# Designing a minibinder against a Chloroflexota SRPBCC family protein

The target is an SRPBCC family protein from a Chloroflexota bacterium, and the sequence used may be just one domain of it.

Target sequence: MPSAEPRRGPQREAIEGGEDLATNERSVETTASPQAAWKIWSDASTWPEWNPDVQSMTLTGPFAAGTTGTMKTKQGTRAVQLTEVVPGKSFRLETTVIPLTRFAFECKVSPGSTGKTTLSQAIVVGGPLGGLVGGMMGKQIANTFPALLQGLARSAEKSEGRG

The site is largely hydrophobic, combining a helical stretch around target Leu132, Met136 and Gln140 with a loop carrying Ile98, Pro99 and Leu100. An 86-residue minibinder meets it with helices 1 and 3.

Starting binder: NEEREFRRAIREFIAELRRLQEVIDNEGEGPEERVRKAREVKERATRIMERVAKKAPPPRARFYNALIEALDLMLEFFLNLVRESQ

Predicted complex (target, then binder):
Amino acid sequence: MPSAEPRRGPQREAIEGGEDLATNERSVETTASPQAAWKIWSDASTWPEWNPDVQSMTLTGPFAAGTTGTMKTKQGTRAVQLTEVVPGKSFRLETTVIPLTRFAFECKVSPGSTGKTTLSQAIVVGGPLGGLVGGMMGKQIANTFPALLQGLARSAEKSEGRG
Amino acid sequence: NEEREFRRAIREFIAELRRLQEVIDNEGEGPEERVRKAREVKERATRIMERVAKKAPPPRARFYNALIEALDLMLEFFLNLVRESQ
Repeated sequence: MPSAEPRRGPQREAIEGGEDLATNERSVETTASPQAAWKIWSDASTWPEWNPDVQSMTLTGPFAAGTTGTMKTKQGTRAVQLTEVVPGKSFRLETTVIPLTRFAFECKVSPGSTGKTTLSQAIVVGGPLGGLVGGMMGKQIANTFPALLQGLARSAEKSEGRG
Repeated sequence: NEEREFRRAIREFIAELRRLQEVIDNEGEGPEERVRKAREVKERATRIMERVAKKAPPPRARFYNALIEALDLMLEFFLNLVRESQ
């Protein structure tokens, strides 16, 4: 399994960003089209059906930048906000989980290997404590992403005419 | 010198957070021992922040108390991960 080795992003690309934005990202591939995956991901009402970490997800408006919402998880209820949305491609959902931090989930639908779609999600922790909290907890949080991404993939595949 | 004390407390708190990281990362250790070590880190780090929060002006004291709250939430997250893994 070539994915077992830890990645030290800044070591390979230290001069490109000044900040390691991909510190804790996970991805899966799916045979579903990008449109099918996006349709499910951008429909917050579906999240409890495929995302094991979400008990409910309610937005105050359309799936667009600025829209706020409430997400209920086993760890509690969080106020969330979509801060960026690129329709069909990506979105950023922000929340405050820990004081003096800003948790940002960066979610993306992109081309995969031939005939497939890549679904990815990253956690970026900003704010005064963001570097420390992100360094300590980012890996553990990101380790929860494959299950939800696989759930999304299955849901999207089913929506494309699985009988 | 209070300012030196505040800077030292932050360094010590950060060192305790690194120790917590090591506990979290050591998946080969038994769950009871991981929980015990995590609670000890939390107790030490909380005492560090409480000590200086009592001496600090209100804006700084609020910051130190926010660090304690952050630590509490981080520990709660970890304890749930250990419980769910076994």

All structures and binding effects here come from computational prediction, not measurement. Substitutions are always in the binder, and target residues are labelled as such.

## The face against the target helix

Round 1 combines p.Gln21Arg and p.Phe77Trp. Gln21 hydrogen-bonds to the backbone of target Met136, while Phe77 rests against target Met137 and Ile141. The modelled interaction gets much stronger, and this becomes the running best. Arg21 bonds to the backbone of target Gly135 while lying along Met136, and Trp77 covers target Met137 and Gln140. Longer reach and a broader ring may both help.

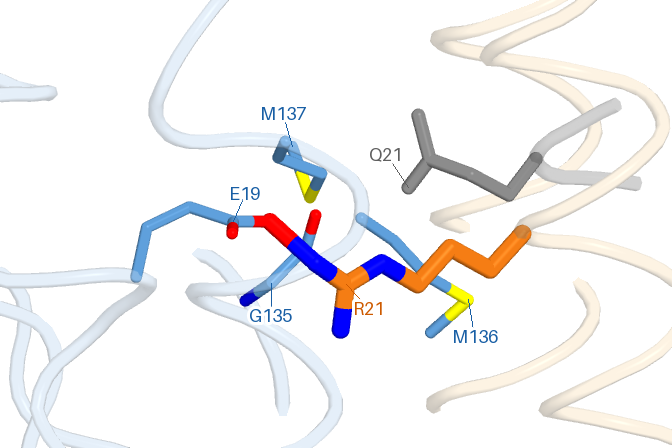
The p.Gln21Arg substitution near target Gly135 and Met136, with the old side chain gray, the new one orange and target residues blue. Dashes in these pictures mark polar contacts in a single prediction; some don't hold up in repeat predictions, and the text doesn't count them.

Round 2 tries p.Leu17Asn, p.Arg21Phe and p.Met74Ile. Leu17 grazes target Leu132 and Met136, Arg21 has its backbone bond, and Met74 contacts target Ile98, Val133 and Met136. The result is a weaker modelled interaction. Phe21 cannot make the hydrogen bond, Ile74 only skims its neighbours, and Asn17 puts a polar group against target Leu132. Any of these could contribute.

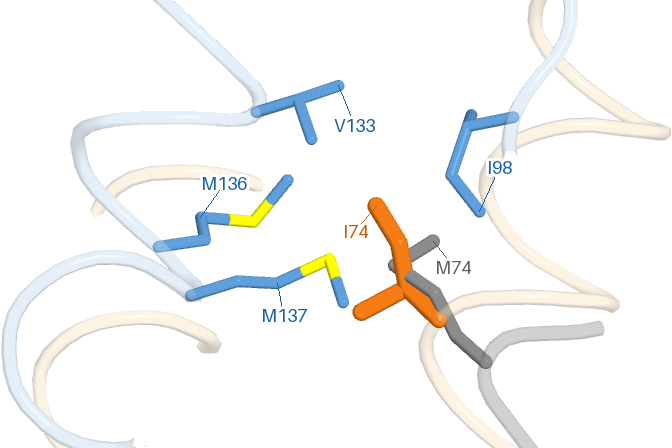
The p.Met74Ile substitution beside target Ile98, Val133, Met136 and Met137.

Round 3 brings p.Glu27Leu, p.Ala70Met and p.Trp77Glu. Glu27 hydrogen-bonds to target Gln140, Ala70 brushes target Ile98, Pro99 and Leu129, and Trp77 covers target Met137 and Gln140. The modelled interaction weakens sharply, with no reliable placement for the binder. Lost hydrogen bonding, crowding at position 70 and a charge replacing the ring are all plausible causes.

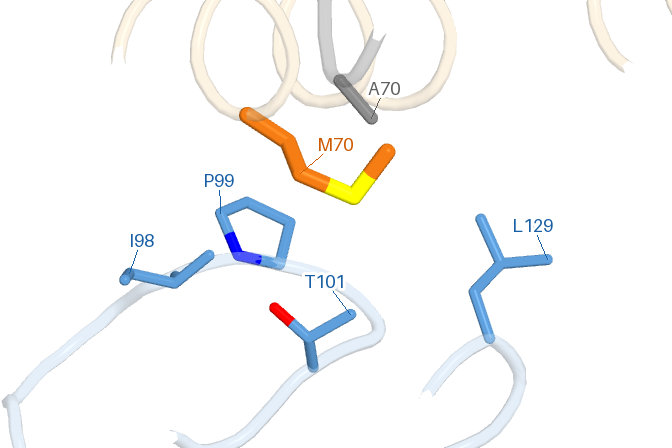
The p.Ala70Met substitution near target Ile98, Pro99 and Leu129.

In round 4, p.Arg21Leu replaces the residue bonded to target Gly135, and p.Asn80Gly removes a faint contact with target Gln75. The modelled interaction gets far weaker. Leu21 retains only target Met136, and Gly80 has no lasting contact. Leucine offers no polar tip, and glycine may also loosen helix 3.

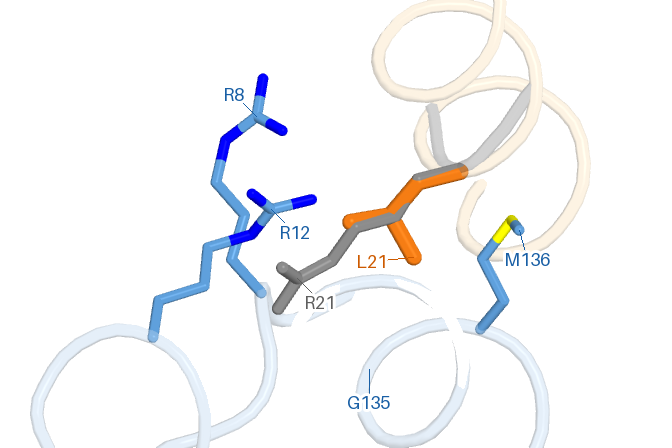
The p.Arg21Leu substitution near target Gly135 and Met136, with the old binder laid onto the new pose.

Round 5 makes p.Arg21His, p.Ile24Met and p.Leu73Tyr. Arg21 and Ile24 both touch target Met136, while Leu73 sits against target Ile98 and Pro99. Again the modelled interaction is much weaker. Met24 keeps its partner, but His21 loses target Gly135 and Tyr73 loses target Pro99. Binder Ile14 and Leu81 also lose contact, suggesting a poorer fit across the whole face.

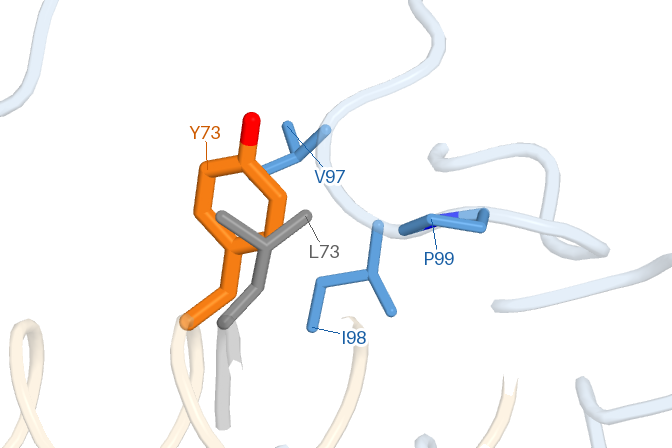
The p.Leu73Tyr substitution beside target Val97, Ile98 and Pro99.

## The hydrophobic centre and its flanks

Round 6 introduces p.Leu20Ile, p.Phe63Pro and p.Glu84Asn. Leu20 leans on target Met136, Phe63 on target Leu100, and Glu84 just reaches target Gln75. A large weakening of the modelled interaction follows, and the binder's position becomes uncertain. Proline is a natural suspect because it removes the ring and can disrupt a helix, but it is not tested alone.

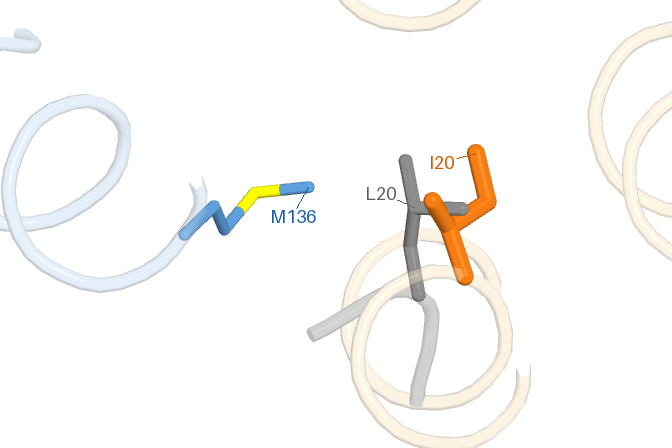
The p.Leu20Ile substitution next to target Met136.

Round 7 tests p.Leu17Tyr, p.Ile24Gln and p.Glu27Lys. Leu17 lightly touches target Leu132 and Met136, Ile24 rests on target Met136, and Glu27 bonds to target Gln140. The modelled interaction becomes far weaker, leaving no trustworthy arrangement. Adding polarity around the methionine may be costly, as may reversing the charge at position 27.

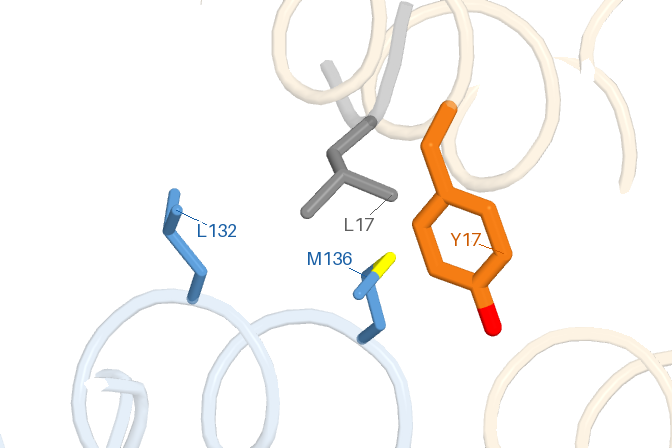
The p.Leu17Tyr substitution near target Leu132 and Met136, with the variant laid onto the earlier design's pose.

Round 8 combines p.Leu17Thr, p.Phe63Gln and p.Glu84Pro, at positions that respectively graze target Leu132 and Met136, rest on target Leu100 and brush target Gln75. This greatly weakens the modelled interaction, and no dependable docking emerges. Two hydrophobic side chains turn polar while a proline enters helix 3, so both packing and folding may suffer.

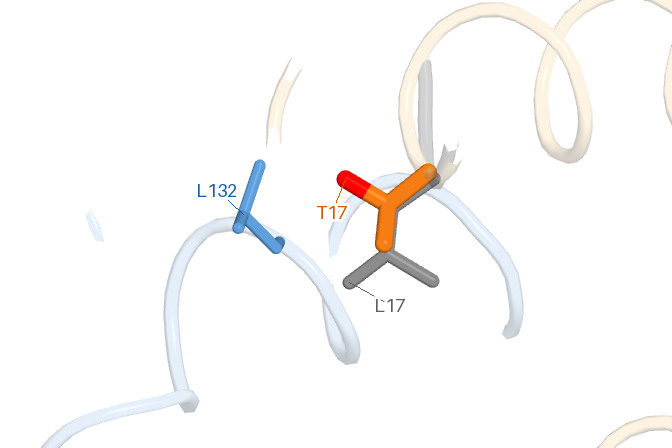
The p.Leu17Thr substitution near target Leu132, with the variant laid onto the earlier design's pose.

## The rim and outer surface

Round 9 makes p.Asp25Gln, p.Asn65Gly and p.Ala66Gln. Of the old residues, only Ala66 has a steady contact, with target Leu100. The modelled interaction gets stronger, and all three substitutions enter the running best. Gln66 keeps that contact, and Gly65 makes none. Gln25 now bonds to the backbone of target Gly135 as Arg21 gives up that bond, and Leu17 settles against target Leu132. Glutamine is longer than aspartate and can donate to a backbone carbonyl, which may explain part of the gain.

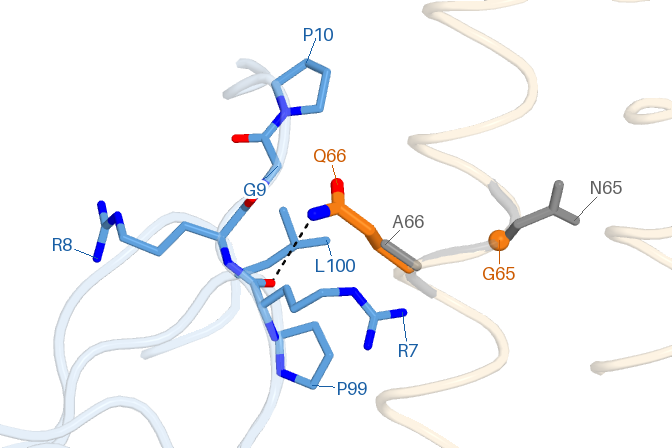
The p.Ala66Gln and p.Asn65Gly substitutions near target Pro99 and Leu100, with the old binder laid onto the new pose.

Round 10 tries p.Asn1Ser and p.Gly28Glu, at loop positions without lasting target contact. The modelled interaction is essentially unchanged, so the running best stays. Neither new residue engages the target, which fits that result.

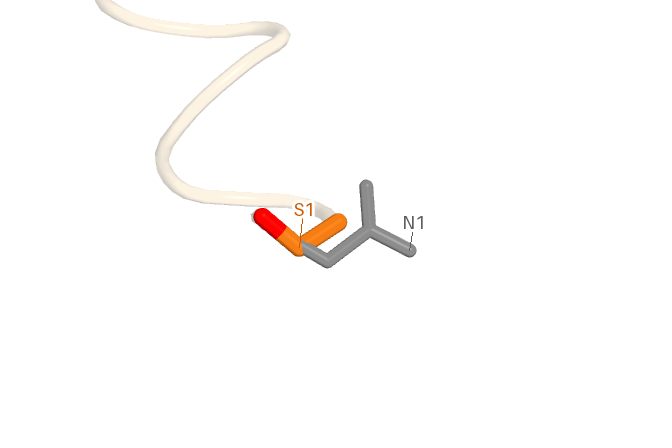
The p.Asn1Ser substitution, with the old binder laid onto the new pose and no target residue close enough to draw.

Round 11 brings p.Pro59Lys, p.Arg60Tyr and p.Gln66Tyr. Only Gln66 consistently touches the target, at Leu100. The modelled interaction comes out weaker. Tyr66 reaches both target Pro99 and Leu100, while Lys59 and Tyr60 stay clear, so the contacts do not explain the loss.

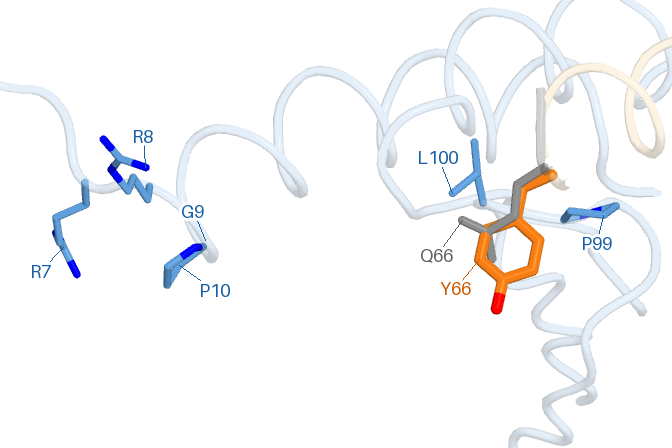
The p.Gln66Tyr substitution beside target Pro99 and Leu100.

## The contacts around target Gly135 and Leu132

Round 12 pairs p.Arg21Lys with p.Leu73Glu. In the running best, Arg21 forms a salt bridge with target Glu19 and lies over target Gly135 and Met136, while Leu73 contacts target Ile98 and Pro99. The modelled interaction weakens. Lys21 keeps the packing but loses the salt bridge despite its positive charge. Glu73 loses target Pro99 and places an acid beside Ile98, probably a poor match.

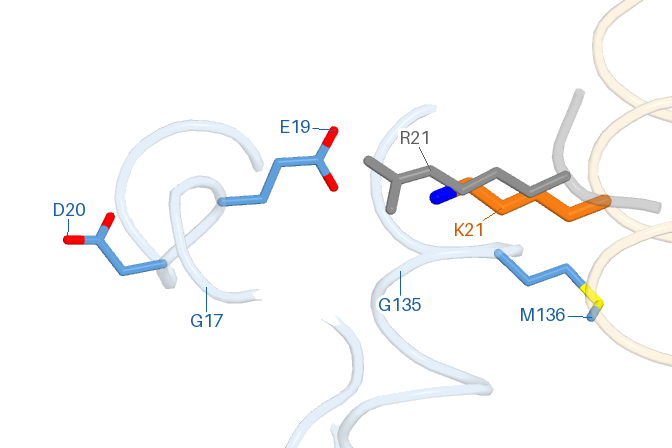
The p.Arg21Lys substitution near target Glu19, Gly135 and Met136.

In round 13, p.Arg21Met replaces the same arginine, and p.Trp77Phe restores the original ring beside target Met137 and Gln140. The pair gives a weaker modelled interaction. Met21 adds contact with target Leu132 but cannot form a salt bridge. Phe77 keeps the same partners with a smaller ring, and Leu73 slips off target Pro99. This supports the round 1 pair without separating their contributions.

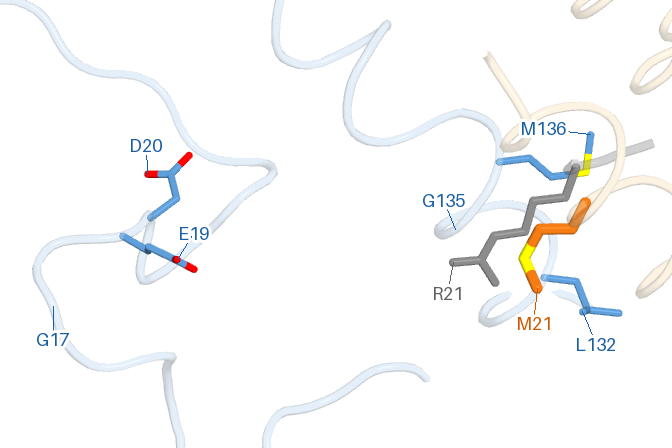
The p.Arg21Met substitution near target Glu19, Leu132, Gly135 and Met136.

Round 14 tests p.Leu17Ile, p.Arg18Lys and p.Glu84Ile. Leu17 contacts target Leu129 and Leu132, Arg18 lies against target Leu132, and Glu84 has no steady partner. The modelled interaction gets much weaker. The binder shifts: Ile17 loses target Leu129, Lys18 only grazes target Leu132, Ile84 brushes target Gln75, and Leu67 leaves target Leu100. Even conservative swaps may upset a patch that depends on side-chain shape.

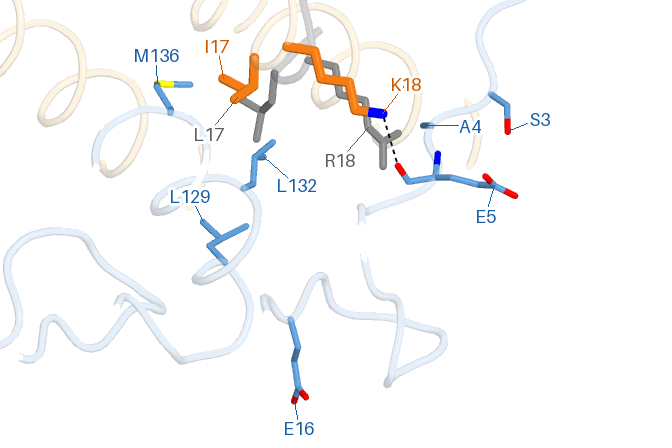
The p.Leu17Ile and p.Arg18Lys substitutions near target Glu16, Leu129, Leu132 and Met136.

## The scaffold and central contacts

Round 15 makes p.Glu22Arg, p.Gly28Glu and p.Met49Ile, none at a position with steady target contact. The modelled interaction strengthens, and this is the new running best. The new residues also stay clear, and Met74 loses target Val133, so contacts offer no explanation. Since Glu28 was part of a neutral pair in round 10, an indirect effect of Arg22 or Ile49 seems more likely.

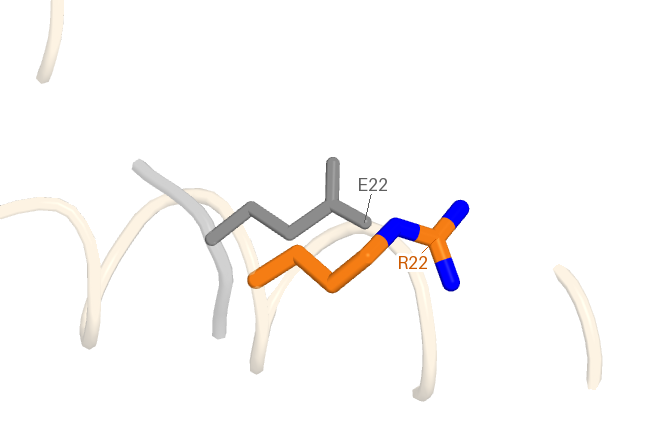
The p.Glu22Arg substitution, with no target residue close enough to draw.

Round 16 combines p.Leu17Tyr, p.Phe63Leu and p.Leu81Phe. Leu17 touches target Leu132 and Met136, Phe63 target Leu100, and Leu81 target Gln140. The modelled interaction is far weaker. All keep their partners and Tyr17 adds target Val133, but Glu27 loses its bond to target Gln140. The bulkier rings may disturb how the binder sits.

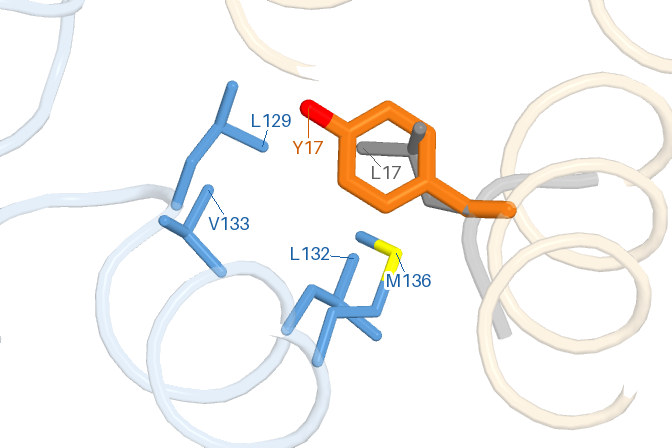
The p.Leu17Tyr substitution near target Leu132, Val133 and Met136.

Round 17 introduces p.Leu20Phe, p.Glu27Arg and p.Met74Phe. Leu20 and Met74 both contact target Met136, and Glu27 bonds to target Gln140. The modelled interaction weakens greatly. Phe20 stays on target Met136, and Phe74 extends to target Ile98, Val133 and Met137, but the hydrogen bonds from positions 25 and 27 disappear. Extra bulk may come at the expense of the polar rim.

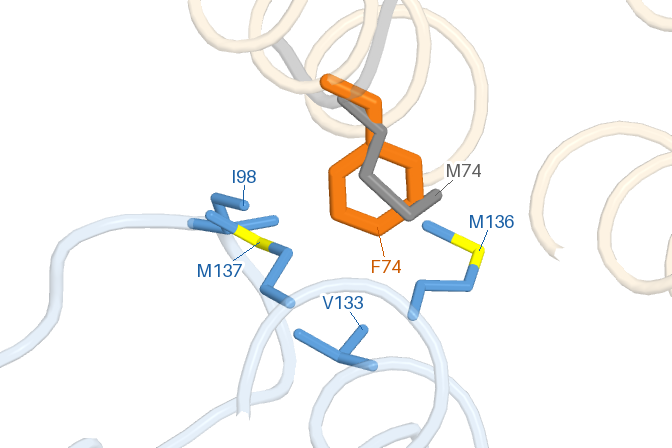
The p.Met74Phe substitution among target Ile98, Val133, Met136 and Met137.

## What this target wants

The best design overall comes from round 15 and carries the substitutions of rounds 1, 9 and 15. Its modelled interaction is much stronger than the starting binder's, and its interface is predicted with confidence.

Final binder: NEEREFRRAIREFIAELRRLRRVIQNEEEGPEERVRKAREVKERATRIIERVAKKAPPPRARFYGQLIEALDLMLEWFLNLVRESQ

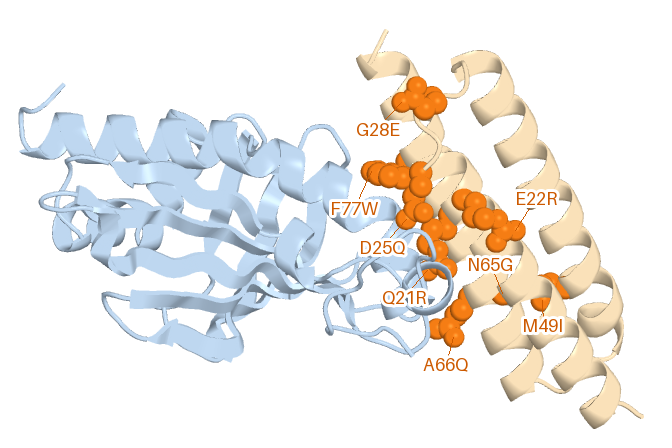
The final complex, with the target pale blue, the binder pale orange and side chains that differ from the start as orange spheres.

Because substitutions always come in groups, preferences at single positions are inferences. The predictions favor non-aromatic hydrophobic side chains around target Leu132 and Met136, supplied by binder Ile14, Leu17, Leu20, Ile24 and Met74. Binder Phe63, Leu67, a small Ala70 and Leu73 suit the target's Ile98 to Leu100 loop, while Trp77 covers target Met137 and joins Leu81 against target Gln140.

At the rim, they favor long polar side chains: binder Gln25 for the target Gly135 backbone, Glu27 for target Gln140, Arg18 for a salt bridge with target Glu16, and Gln66 beside target Pro99 and Leu100. Arg21 is worth keeping over target Gly135 and Met136, although its polar partner varies between models and is absent in the final one.

The predictions argue against replacing binder Leu17, Arg21 or Glu27, crowding target Met136 with aromatic rings, putting polar groups in the hydrophobic contacts, or placing proline within helix 3.